A protein surface built mainly from β-strands and their connecting loops poses a mixed chemical problem. Aromatic and aliphatic side chains lie beside charged ones and exposed backbone groups, so a partner must cover the greasy parts without stranding polar atoms away from water. Here that surface belonged to the autoproteolytic subunit of translesion error-prone DNA polymerase V from Bacteroidota, and the partner was a 93-residue helical minibinder. All structures and binding effects were evaluated by computation, and none was measured.

Target sequence: MEEALKRRVLDIALPFVNTSIPAGFPTPALDYQEEEIDLSRILQPNPNSSFIIKVKGDSMTDANIPDGCMAVVDRSIRPGTGDIIVAALNGEYTVKRLVKAGRSWVLHPENAFYKPIVITEDCDFQVWGVVTAVIVDMRK

Starting binder: SIPGLRQAQANLLMQMGDLRAAYAALDELLAAIRREASDSPEEQELVRTLVERRAEFRRLLEAGDRESARRELVRIMTVVFEYKDLQIAREQQ

This is the structural model for those sequences.
């Protein structure tokens, strides 16, 4: 009990300004006040089942996932059609949108210069998890 | 005093683009898994698999077969995720 109370809390509390206010709302200024948010909880609501991986390549740029960004991946989410996933495919890891097309699963890039990949029984395919957030470092 | 399993996994993920650095990070990760793994048959099987795949990864690196080594590293990571799933399930009992 006391040892748990002595542990450091690594909450990252940042000022937050909510400027998104519906038209015609009578008291938007109260929702405007400077709040704090905990980025750790926002980015990793399931920290035990989540990890961060660096994205390599530009096959997902139309989904705002550029080369060199970090993807937050959650293994507790069962992947479904429309999800962006990280997967091991034939000895490489990749980030793609998972799409069900008829009876087949397809890894769909979000860049027109790349072709979709149909997942067949011959593929060495393992899902690592569903991408839930992306972090882009705007300073290069 | 303790690079825990989470930190060791993060270090390996960071080194995925440099196969020799990844091999060094894998040593630390396997040591962390061996300290933490239970005696359950499922966890012990994954530990054995990781030991075997690490040896194959080293052999491929020494042979200069970079493509096969990269494929083996990705398979190692998949097994590490499977181990983490078992660890999480054990802690939730």
């Amino acid at each position: 009990m006391e040892e748990a109370l002595k542990r450091r809390v690594l909450d990252i509390a940042l000022p937050f300004v909510n400027t998104s206010i519906p038209a015609g709302f009578p008291t938007p200024a109260l929702d405007y006040q400077e709040e704090e948010i905990d980025l750790s909880r926002i980015l990793q609501p399931n920290p035990n089942s989540s990890f961060i991986i660096k994205v390599k390549g530009d096959s997902m740029t139309d989904a705002n996932i550029p080369d060199g960004c970090m993807a937050v991946v959650d293994r507790s989410i069962r992947p479904g059609t429309g999800d962006i996933i990280v997967a091991a495919l034939n000895g490489e890891y990749t980030v793609k949108r998972l799409v069900k097309a008829g009876r087949s699963w397809v890894l769909h890039p979000e860049n027109a210069f790349y072709k979709p990949i149909v997942i067949t029984e011959d593929c060495d395919f393992q899902v690592w998890g569903v991408v839930t957030a992306v972090i882009v470092d705007m300073r290069k | 005093s303790i690079p825990g399993l989470r930190q060791a996994q993060a270090n390996l993920l960071m080194q995925m683009g440099d196969l020799r650095a990844a091999y060094a990070a894998l040593d630390e990760l396997l040591a962390a898994i061996r300290r933490e793994a239970s005696d359950s048959p499922e966890e012990q099987e994954l530990v054995r698999t990781l030991v075997e795949r690490r040896a194959e990864f080293r052999r491929l690196l020494e042979a200069g077969d970079r493509e096969s080594a990269r494929r083996e590293l990705v398979r190692i990571m998949t097994v590490v995720f499977e181990y983490k799933d078992l660890q999480i399930a054990r802690e939730q009992q």

The binder met the target through helices 1 and 4. Each variant carried swaps in the binder and was compared with the template, meaning the best design so far, initially the starting sequence.

## Variant 1: positions 71, 78 and 81

The swaps p.Arg71Glu/p.Thr78Glu/p.Phe81Val all fell in helix 4. Arg71 had rested on target Gly91, Thr78 had touched target Gln126 and hydrogen-bonded to Trp128, and Phe81 had lain against target Phe51, Arg75 and Trp128. Computed binding went down sharply, and no reliable pose emerged. Added negative charge and lost aromatic surface were both plausible causes, but could not be separated.

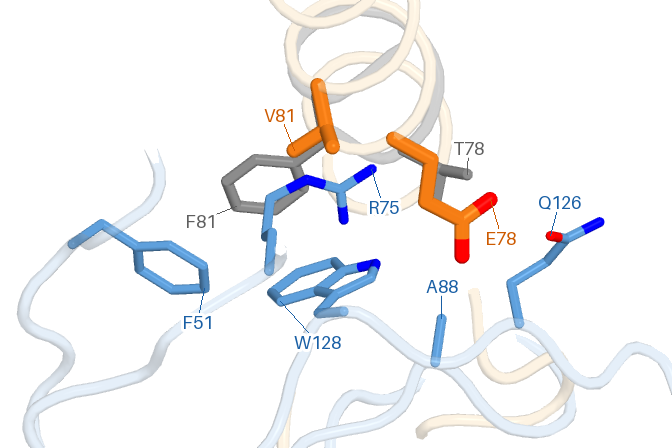
The swaps p.Phe81Val/p.Thr78Glu, overlaid on the template's pose near target Phe51, Arg75, Gln126 and Trp128, with old side chains gray, new ones orange and target residues blue. Each close-up shows one of several predicted models, with close polar atoms joined by dashes; only those that persist from model to model count as bonds in the text.

## Variant 2: position 81

With p.Phe81Tyr, a single hydroxyl was added to the ring that lay among target Phe51, Arg75 and Trp128. The modelled interface deteriorated greatly, and the binder could no longer be placed with confidence. The site may have lacked either room or a hydrogen-bond partner for the hydroxyl.

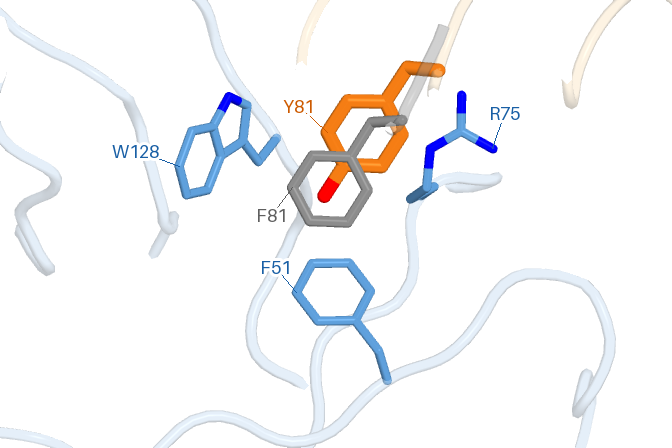
The swap p.Phe81Tyr beside target Phe51, Arg75 and Trp128.

## Variant 3: positions 71, 78 and 88

In p.Arg71Thr/p.Thr78Trp/p.Ile88Ser, the outgoing residues had touched target Gly91, Gln126 with Trp128, and Asn48, respectively. The combination was computed to be strongly unfavorable and gave no dependable pose. An indole may have been too bulky for the threonine's place, although the two shortened side chains could also have contributed.

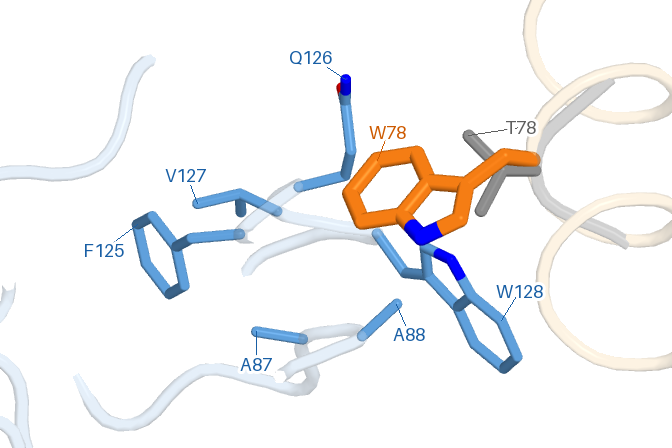
The swap p.Thr78Trp, overlaid on the template's pose near target Ala88, Gln126 and Trp128.

## Variant 4: positions 71, 75 and 81

The set p.Arg71Ala/p.Arg75Gln/p.Phe81Tyr altered the contact with target Gly91, the salt bridge from binder Arg75 to target Asp124, and the ring beside target Phe51, Arg75 and Trp128. Computed binding fell steeply, leaving the docking uncertain. Tyr81 had done as much alone, so little could be learned about the two binder arginines.

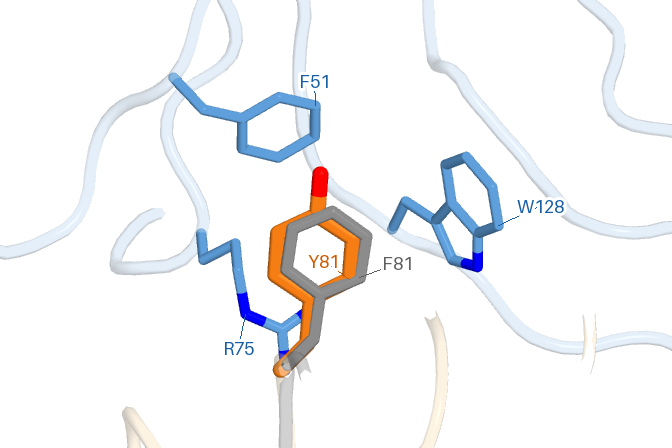
The swap p.Phe81Tyr, overlaid on the template's pose among target Phe51, Arg75 and Trp128.

## Variant 5: position 10

The swap p.Ala10Gln lengthened a helix 1 residue that had made no lasting contact with the target. The modelled interface improved greatly, and this variant became the template. Gln10 lay against target Ile52 and hydrogen-bonded to its backbone, while binder Arg6 gained a hydrogen bond to target Gln44. Glutamine's reach and terminal amide probably let it satisfy a strand backbone group inaccessible to alanine.

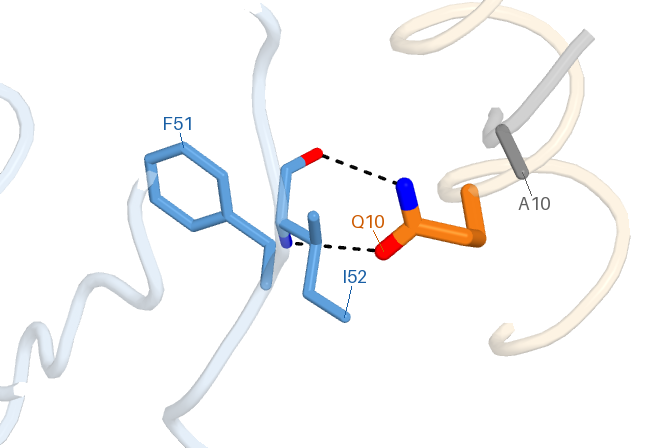
The swap p.Ala10Gln beside target Phe51 and Ile52.

## Variant 6: positions 78, 81 and 85

Three successive turns of helix 4 changed in p.Thr78Val/p.Phe81Ser/p.Asp85Tyr. Thr78 had hydrogen-bonded to target Trp128, Phe81 had covered target Phe51, Arg75 and Trp128, and Asp85 had paired with that same arginine. Computed binding dropped far below the template's, with no trustworthy pose. A hydroxyl, a ring and a charge had been removed together, and any of these losses might have mattered.

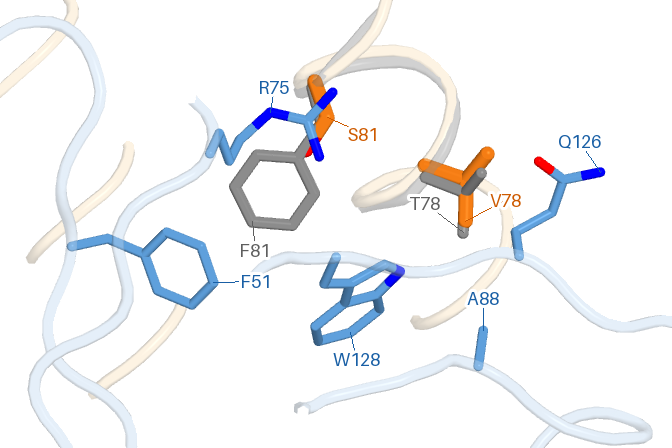
The swaps p.Phe81Ser/p.Thr78Val, overlaid on the template's pose near target Phe51, Arg75, Gln126 and Trp128.

## Variant 7: positions 6, 81 and 88

Before p.Arg6His/p.Phe81Met/p.Ile88Thr, Arg6 had hydrogen-bonded to target Gln44 and the Pro47 backbone, Phe81 had met target Phe51, Arg75 and Trp128, and Ile88 had leaned on target Asn48. The result was computed to be unfavorable. Met81 kept all three partners, but His6 only grazed target Pro47 and Ser50, and Thr88 had no stable contact. Looser contact at both peripheral positions may have explained the decline.

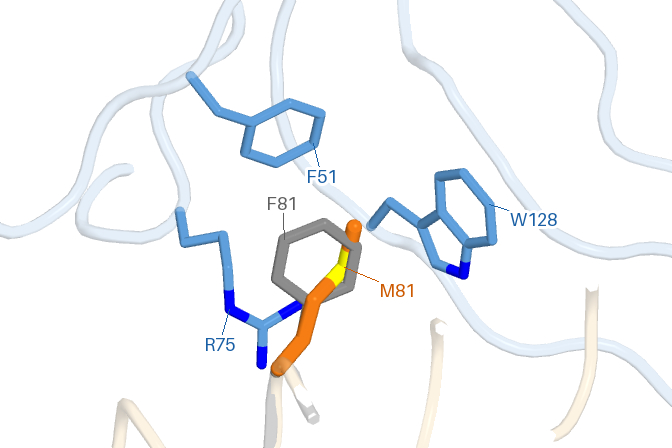
The swap p.Phe81Met among target Phe51, Arg75 and Trp128.

## Variant 8: positions 9, 84 and 88

The swaps p.Gln9Ile/p.Lys84Phe/p.Ile88Leu involved both contacting helices. Gln9 had lacked a regular partner, Lys84 had brushed target Asn48, and Ile88 had rested against it. Computed binding went up, and all three swaps entered the template.

Ile9 and Phe84 both settled on target Phe51, with Phe84 also covering Asn48, which Leu88 now only skimmed. Binder Leu13 gained target Ile53, and binder Arg6 traded its Gln44 hydrogen bond and Pro47 packing for contacts with the target's Ser50 backbone and Phe51. Fuller burial of Phe51 was a likely benefit, though no swap was tested alone.

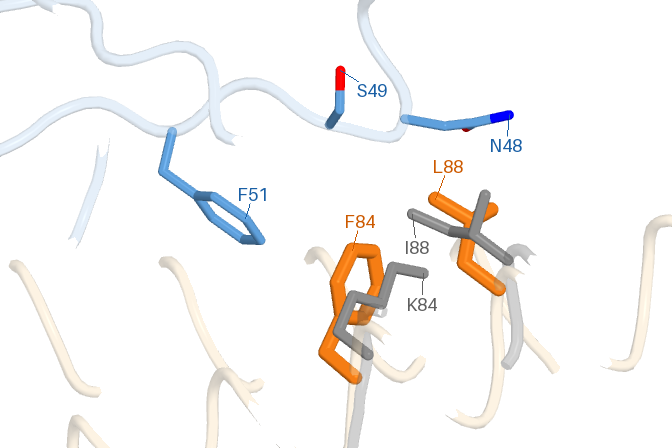
The swaps p.Lys84Phe/p.Ile88Leu near target Asn48, Ser49 and Phe51.

## Variant 9: positions 16, 70 and 74

In p.Met16Glu/p.Arg70Tyr/p.Val74Trp, Met16 had lain on target Tyr93, Arg70 had grazed target Gly91, and Val74 had nestled among target Ala88, Gly91, Glu92, Tyr93 and Trp128. The modelled interface deteriorated markedly. Trp74 retained only the two aromatic partners, while Glu16 and Tyr70 made glancing contact with target Tyr93 and Lys56, respectively. Binder Met14 and Thr78 lost their packing on target Met70 and Gln126. The indole may have been too large for valine's niche, with the charge at position 16 another possible cost.

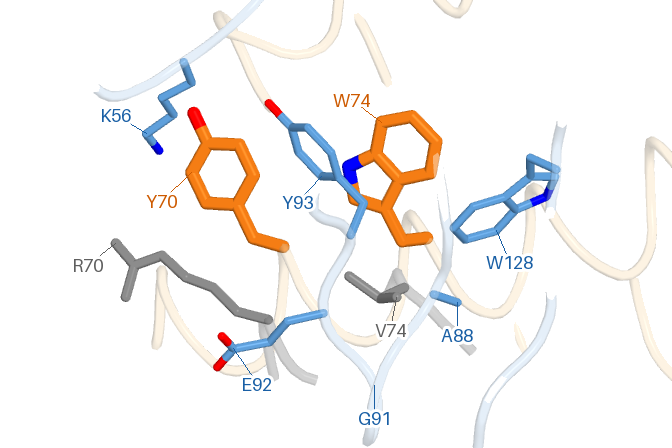
The swaps p.Val74Trp/p.Arg70Tyr near target Lys56, Ala88, Gly91, Glu92, Tyr93 and Trp128.

## Variant 10: position 6

Made alone, p.Arg6His replaced a residue that hydrogen-bonded to the backbone of target Pro47 and Ser50 and lay against Asn48 and Phe51. Computed binding was essentially unchanged, and the template kept arginine. His6 reproduced all those contacts, unlike in the different background of variant 7. Hydrogen bonding therefore seemed more important here than a permanent positive charge.

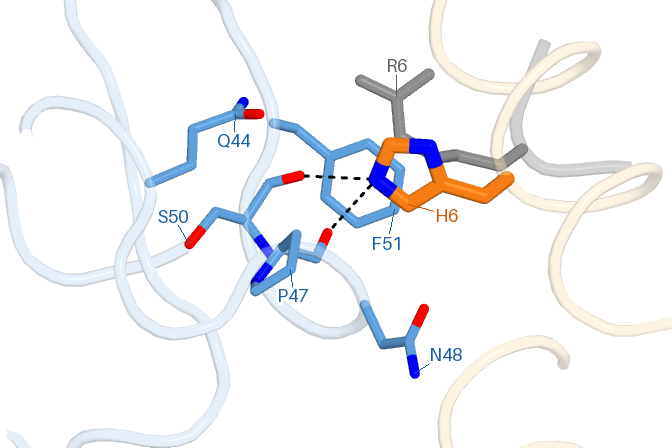
The swap p.Arg6His near target Gln44, Pro47, Asn48, Ser50 and Phe51.

## Variant 11: position 85

The swap p.Asp85Leu exchanged the salt-bridge partner of target Arg75 for a hydrocarbon of similar shape. It was computed to be highly unfavorable. Leu85 scarcely reached the arginine, and binder Glu67 came close to the like-charged target Glu92. A regained hydrogen bond from binder Arg6 to target Gln44 did not compensate. The lost ion pair was the most direct explanation.

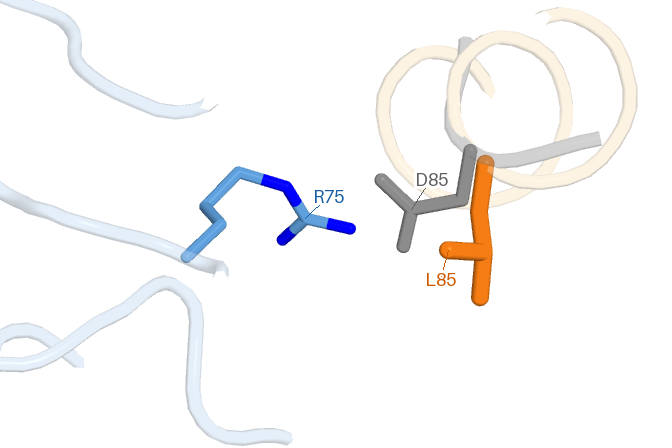
The swap p.Asp85Leu beside target Arg75.

## Variant 12: position 81

With p.Phe81Leu, an aliphatic side chain replaced the ring among target Phe51, Arg75 and Trp128. The modelled interface held steady, and the swap was not adopted. Leu81 kept all three partners and added a backbone hydrogen bond to target Arg75. Set beside the tyrosine result, this suggested a need for well-fitting nonpolar bulk, aromatic or otherwise.

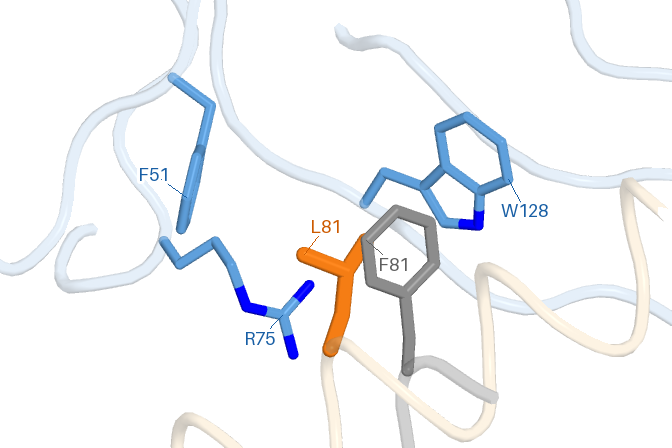
The swap p.Phe81Leu among target Phe51, Arg75 and Trp128.

## Variant 13: positions 10, 13 and 74

The set p.Gln10Met/p.Leu13Met/p.Val74Asn changed the residue bonded to the target's Ile52 backbone, the leucine on target Phe51 and Ile53, and the valine in the niche beside target Trp128. Computed binding went down substantially. Met13 preserved its contacts, whereas Met10 touched target Phe51 and Ile52 without a hydrogen bond. Asn74 bonded to the target's Gly91 backbone but lost Ala88, Glu92 and Tyr93. Polarity was probably mismatched at positions 10 and 74, though their shares were unresolved.

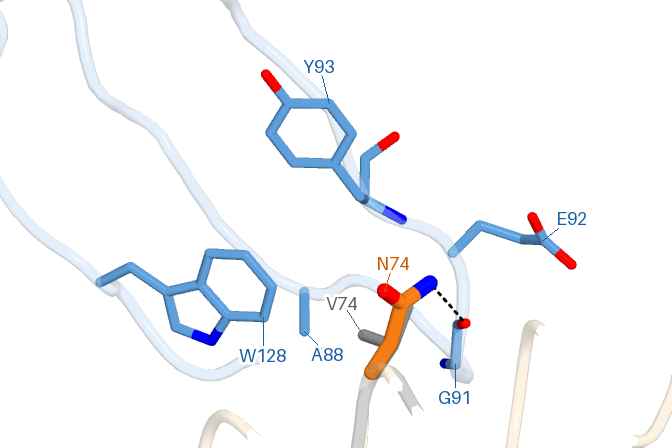
The swap p.Val74Asn near target Ala88, Gly91, Glu92, Tyr93 and Trp128.

## Variant 14: positions 6, 10 and 85

Three polar contacts were involved in p.Arg6Asp/p.Gln10Ser/p.Asp85Asn: Arg6 with the target's Pro47 and Ser50 backbone, Gln10 with its Ile52 backbone, and Asp85 with its Arg75. Together the swaps were computed to be very unfavorable. Ser10 kept the hydrogen bond without the packing, Asp6 made only faint contacts, and Asn85 lost the salt bridge. Binder Thr78 also lost its bond to target Trp128, and Phe84 left target Asn48 and Phe51. Polarity alone apparently could not replace the original reach and charge.

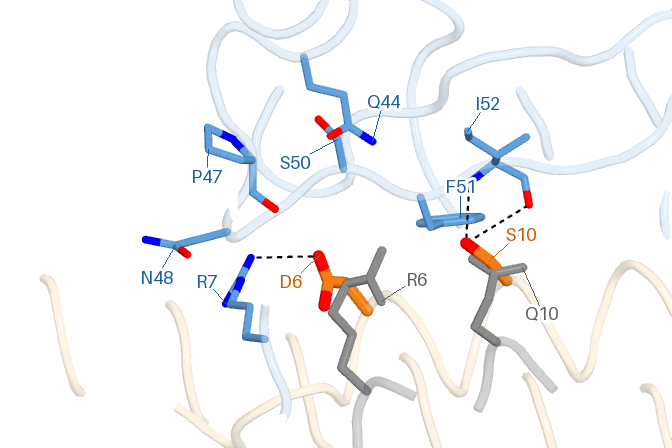
The swaps p.Arg6Asp/p.Gln10Ser near target Pro47, Asn48, Ser50, Phe51 and Ile52.

## Variant 15: positions 27, 32 and 84

In p.Asp27Asn/p.Ala32Phe/p.Phe84Tyr, two helix 2 residues without target partners changed along with the ring on target Asn48 and Phe51. Computed binding stayed level, so the template stood. Asn27 and Phe32 remained outside the interface, while Tyr84 kept the packing and hydrogen-bonded to the target's Asn48 backbone. Having a partner may have made the hydroxyl tolerable here.

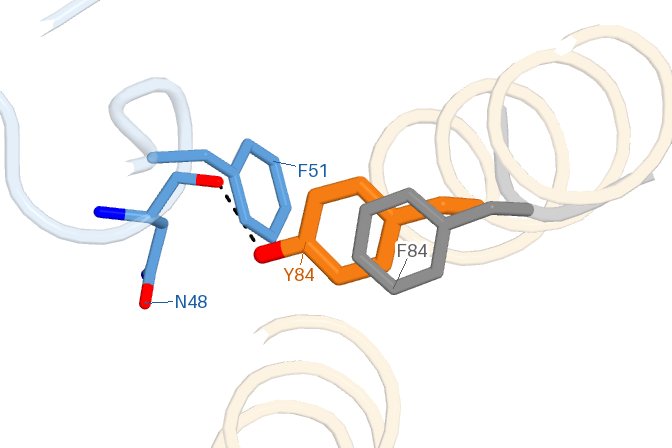
The swap p.Phe84Tyr beside target Asn48 and Phe51.

## Variant 16: position 13

The swap p.Leu13Ile moved the branch point of a side chain lying on target Phe51 and Ile53. It was computed to be neutral and was not carried forward. Ile13 kept both partners, although binder Met14 slipped off target Met70. This patch seemed to accept either hydrophobic isomer.

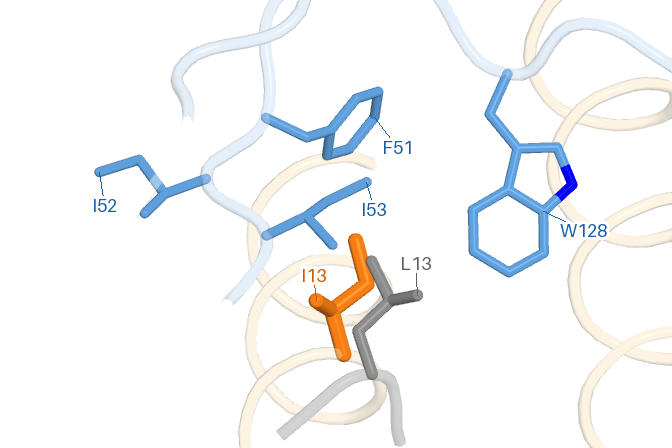
The swap p.Leu13Ile near target Phe51, Ile52, Ile53 and Trp128.

## Variant 17: position 4

Near the start of helix 1, p.Gly4Val added a side chain to a residue with no persistent target contact. The modelled interface neither gained nor lost appreciably, and glycine was retained. Val4 also found no partner, which probably explained the indifference.

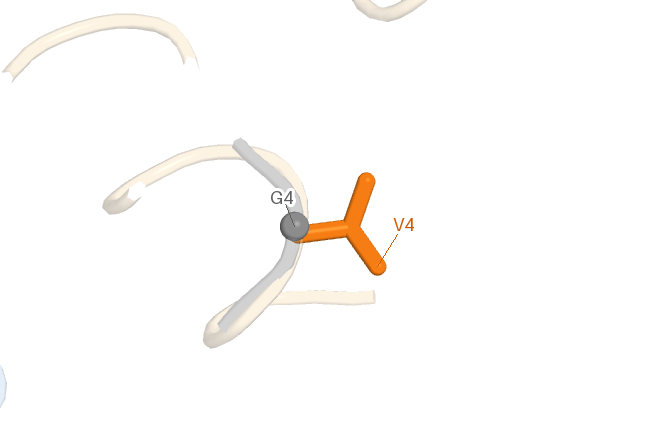
The swap p.Gly4Val, with no target residue near enough to be drawn.

## Variant 18: positions 9, 10 and 74

The swaps p.Ile9Phe/p.Gln10His/p.Val74Pro replaced the isoleucine on target Phe51, the glutamine bonded to target Ile52, and the valine beside target Ala88, Tyr93 and Trp128. A large fall in computed binding followed. Phe9 still met target Phe51, but binder Arg6 and Phe84 lost it. His10 made no hydrogen bond, and Pro74 kept only target Gly91 and Glu92. Proline, which lacks a backbone NH, may also have distorted helix 4.

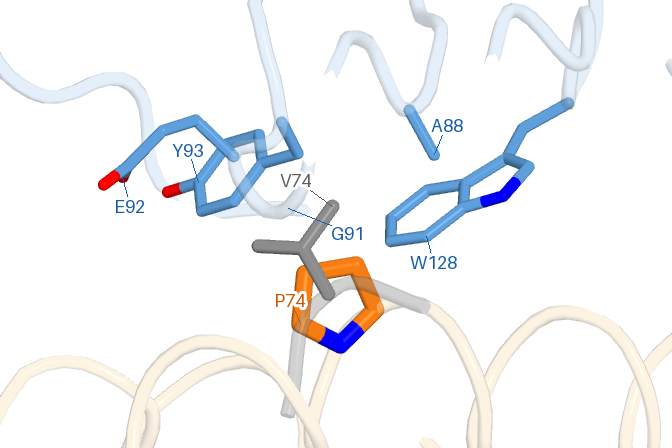
The swap p.Val74Pro near target Ala88, Gly91, Glu92, Tyr93 and Trp128.

## Variant 19: positions 6, 10 and 82

Before p.Arg6Leu/p.Gln10Tyr/p.Glu82Tyr, Arg6 and Gln10 had hydrogen-bonded to the target backbone at Pro47, Ser50 and Ile52, and Glu82 had brushed target Arg75. The modelled interface deteriorated severely. Leu6 touched only target Phe51, Tyr10 found no stable partner, and Tyr82 remained marginal. Losing the backbone hydrogen bonds of helix 1 was the likeliest cause.

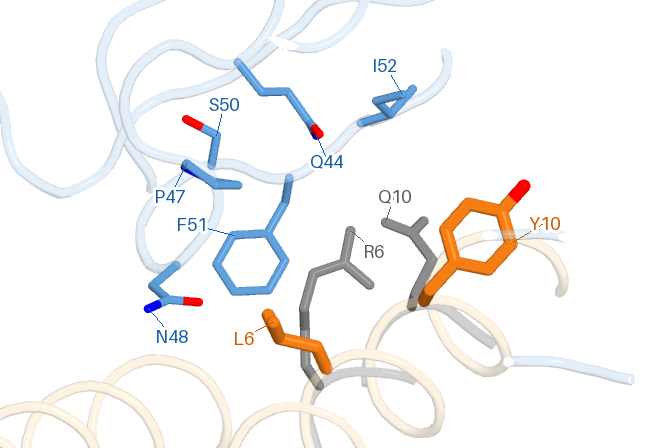
The swaps p.Arg6Leu/p.Gln10Tyr near target Pro47, Asn48, Ser50, Phe51 and Ile52.

## What the target asks of a binder

The best design was variant 8, carrying p.Gln9Ile/p.Ala10Gln/p.Lys84Phe/p.Ile88Leu relative to the start. Its computed binding was far better than the starting binder's, and its interface was predicted with confidence.

Final binder: SIPGLRQAIQNLLMQMGDLRAAYAALDELLAAIRREASDSPEEQELVRTLVERRAEFRRLLEAGDRESARRELVRIMTVVFEYFDLQLAREQQ

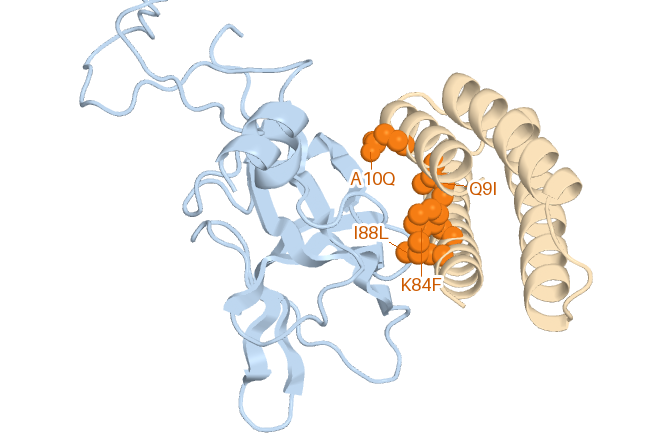
The whole final complex, with the target pale blue, the binder pale orange and side chains that differ from the start as orange spheres.

The predictions favored a nonpolar cover over target Phe51, supplied by binder Ile9, Leu13, Phe81 and Phe84. Isoleucine also served at 13, leucine at 81 and tyrosine at 84. Beside target Trp128, they favored keeping compact Val74 and hydrogen-bonding Thr78, although these were only ever changed alongside other residues. Binder Met77 on target Trp128 was never varied.

Around this core, the predictions favored polar groups with specific partners: glutamine at binder position 10 for the target's Ile52 backbone, arginine or histidine at 6 for its Pro47 and Ser50 backbone, and aspartate at 85 for its Arg75. The clearest things to avoid were tyrosine at 81 and a hydrophobic replacement for the charge at 85, each sufficient alone to lower computed binding sharply. On the weaker evidence of combined swaps, the predictions also disfavored replacing Gln10 or putting a bulky residue, a polar one or proline at 74.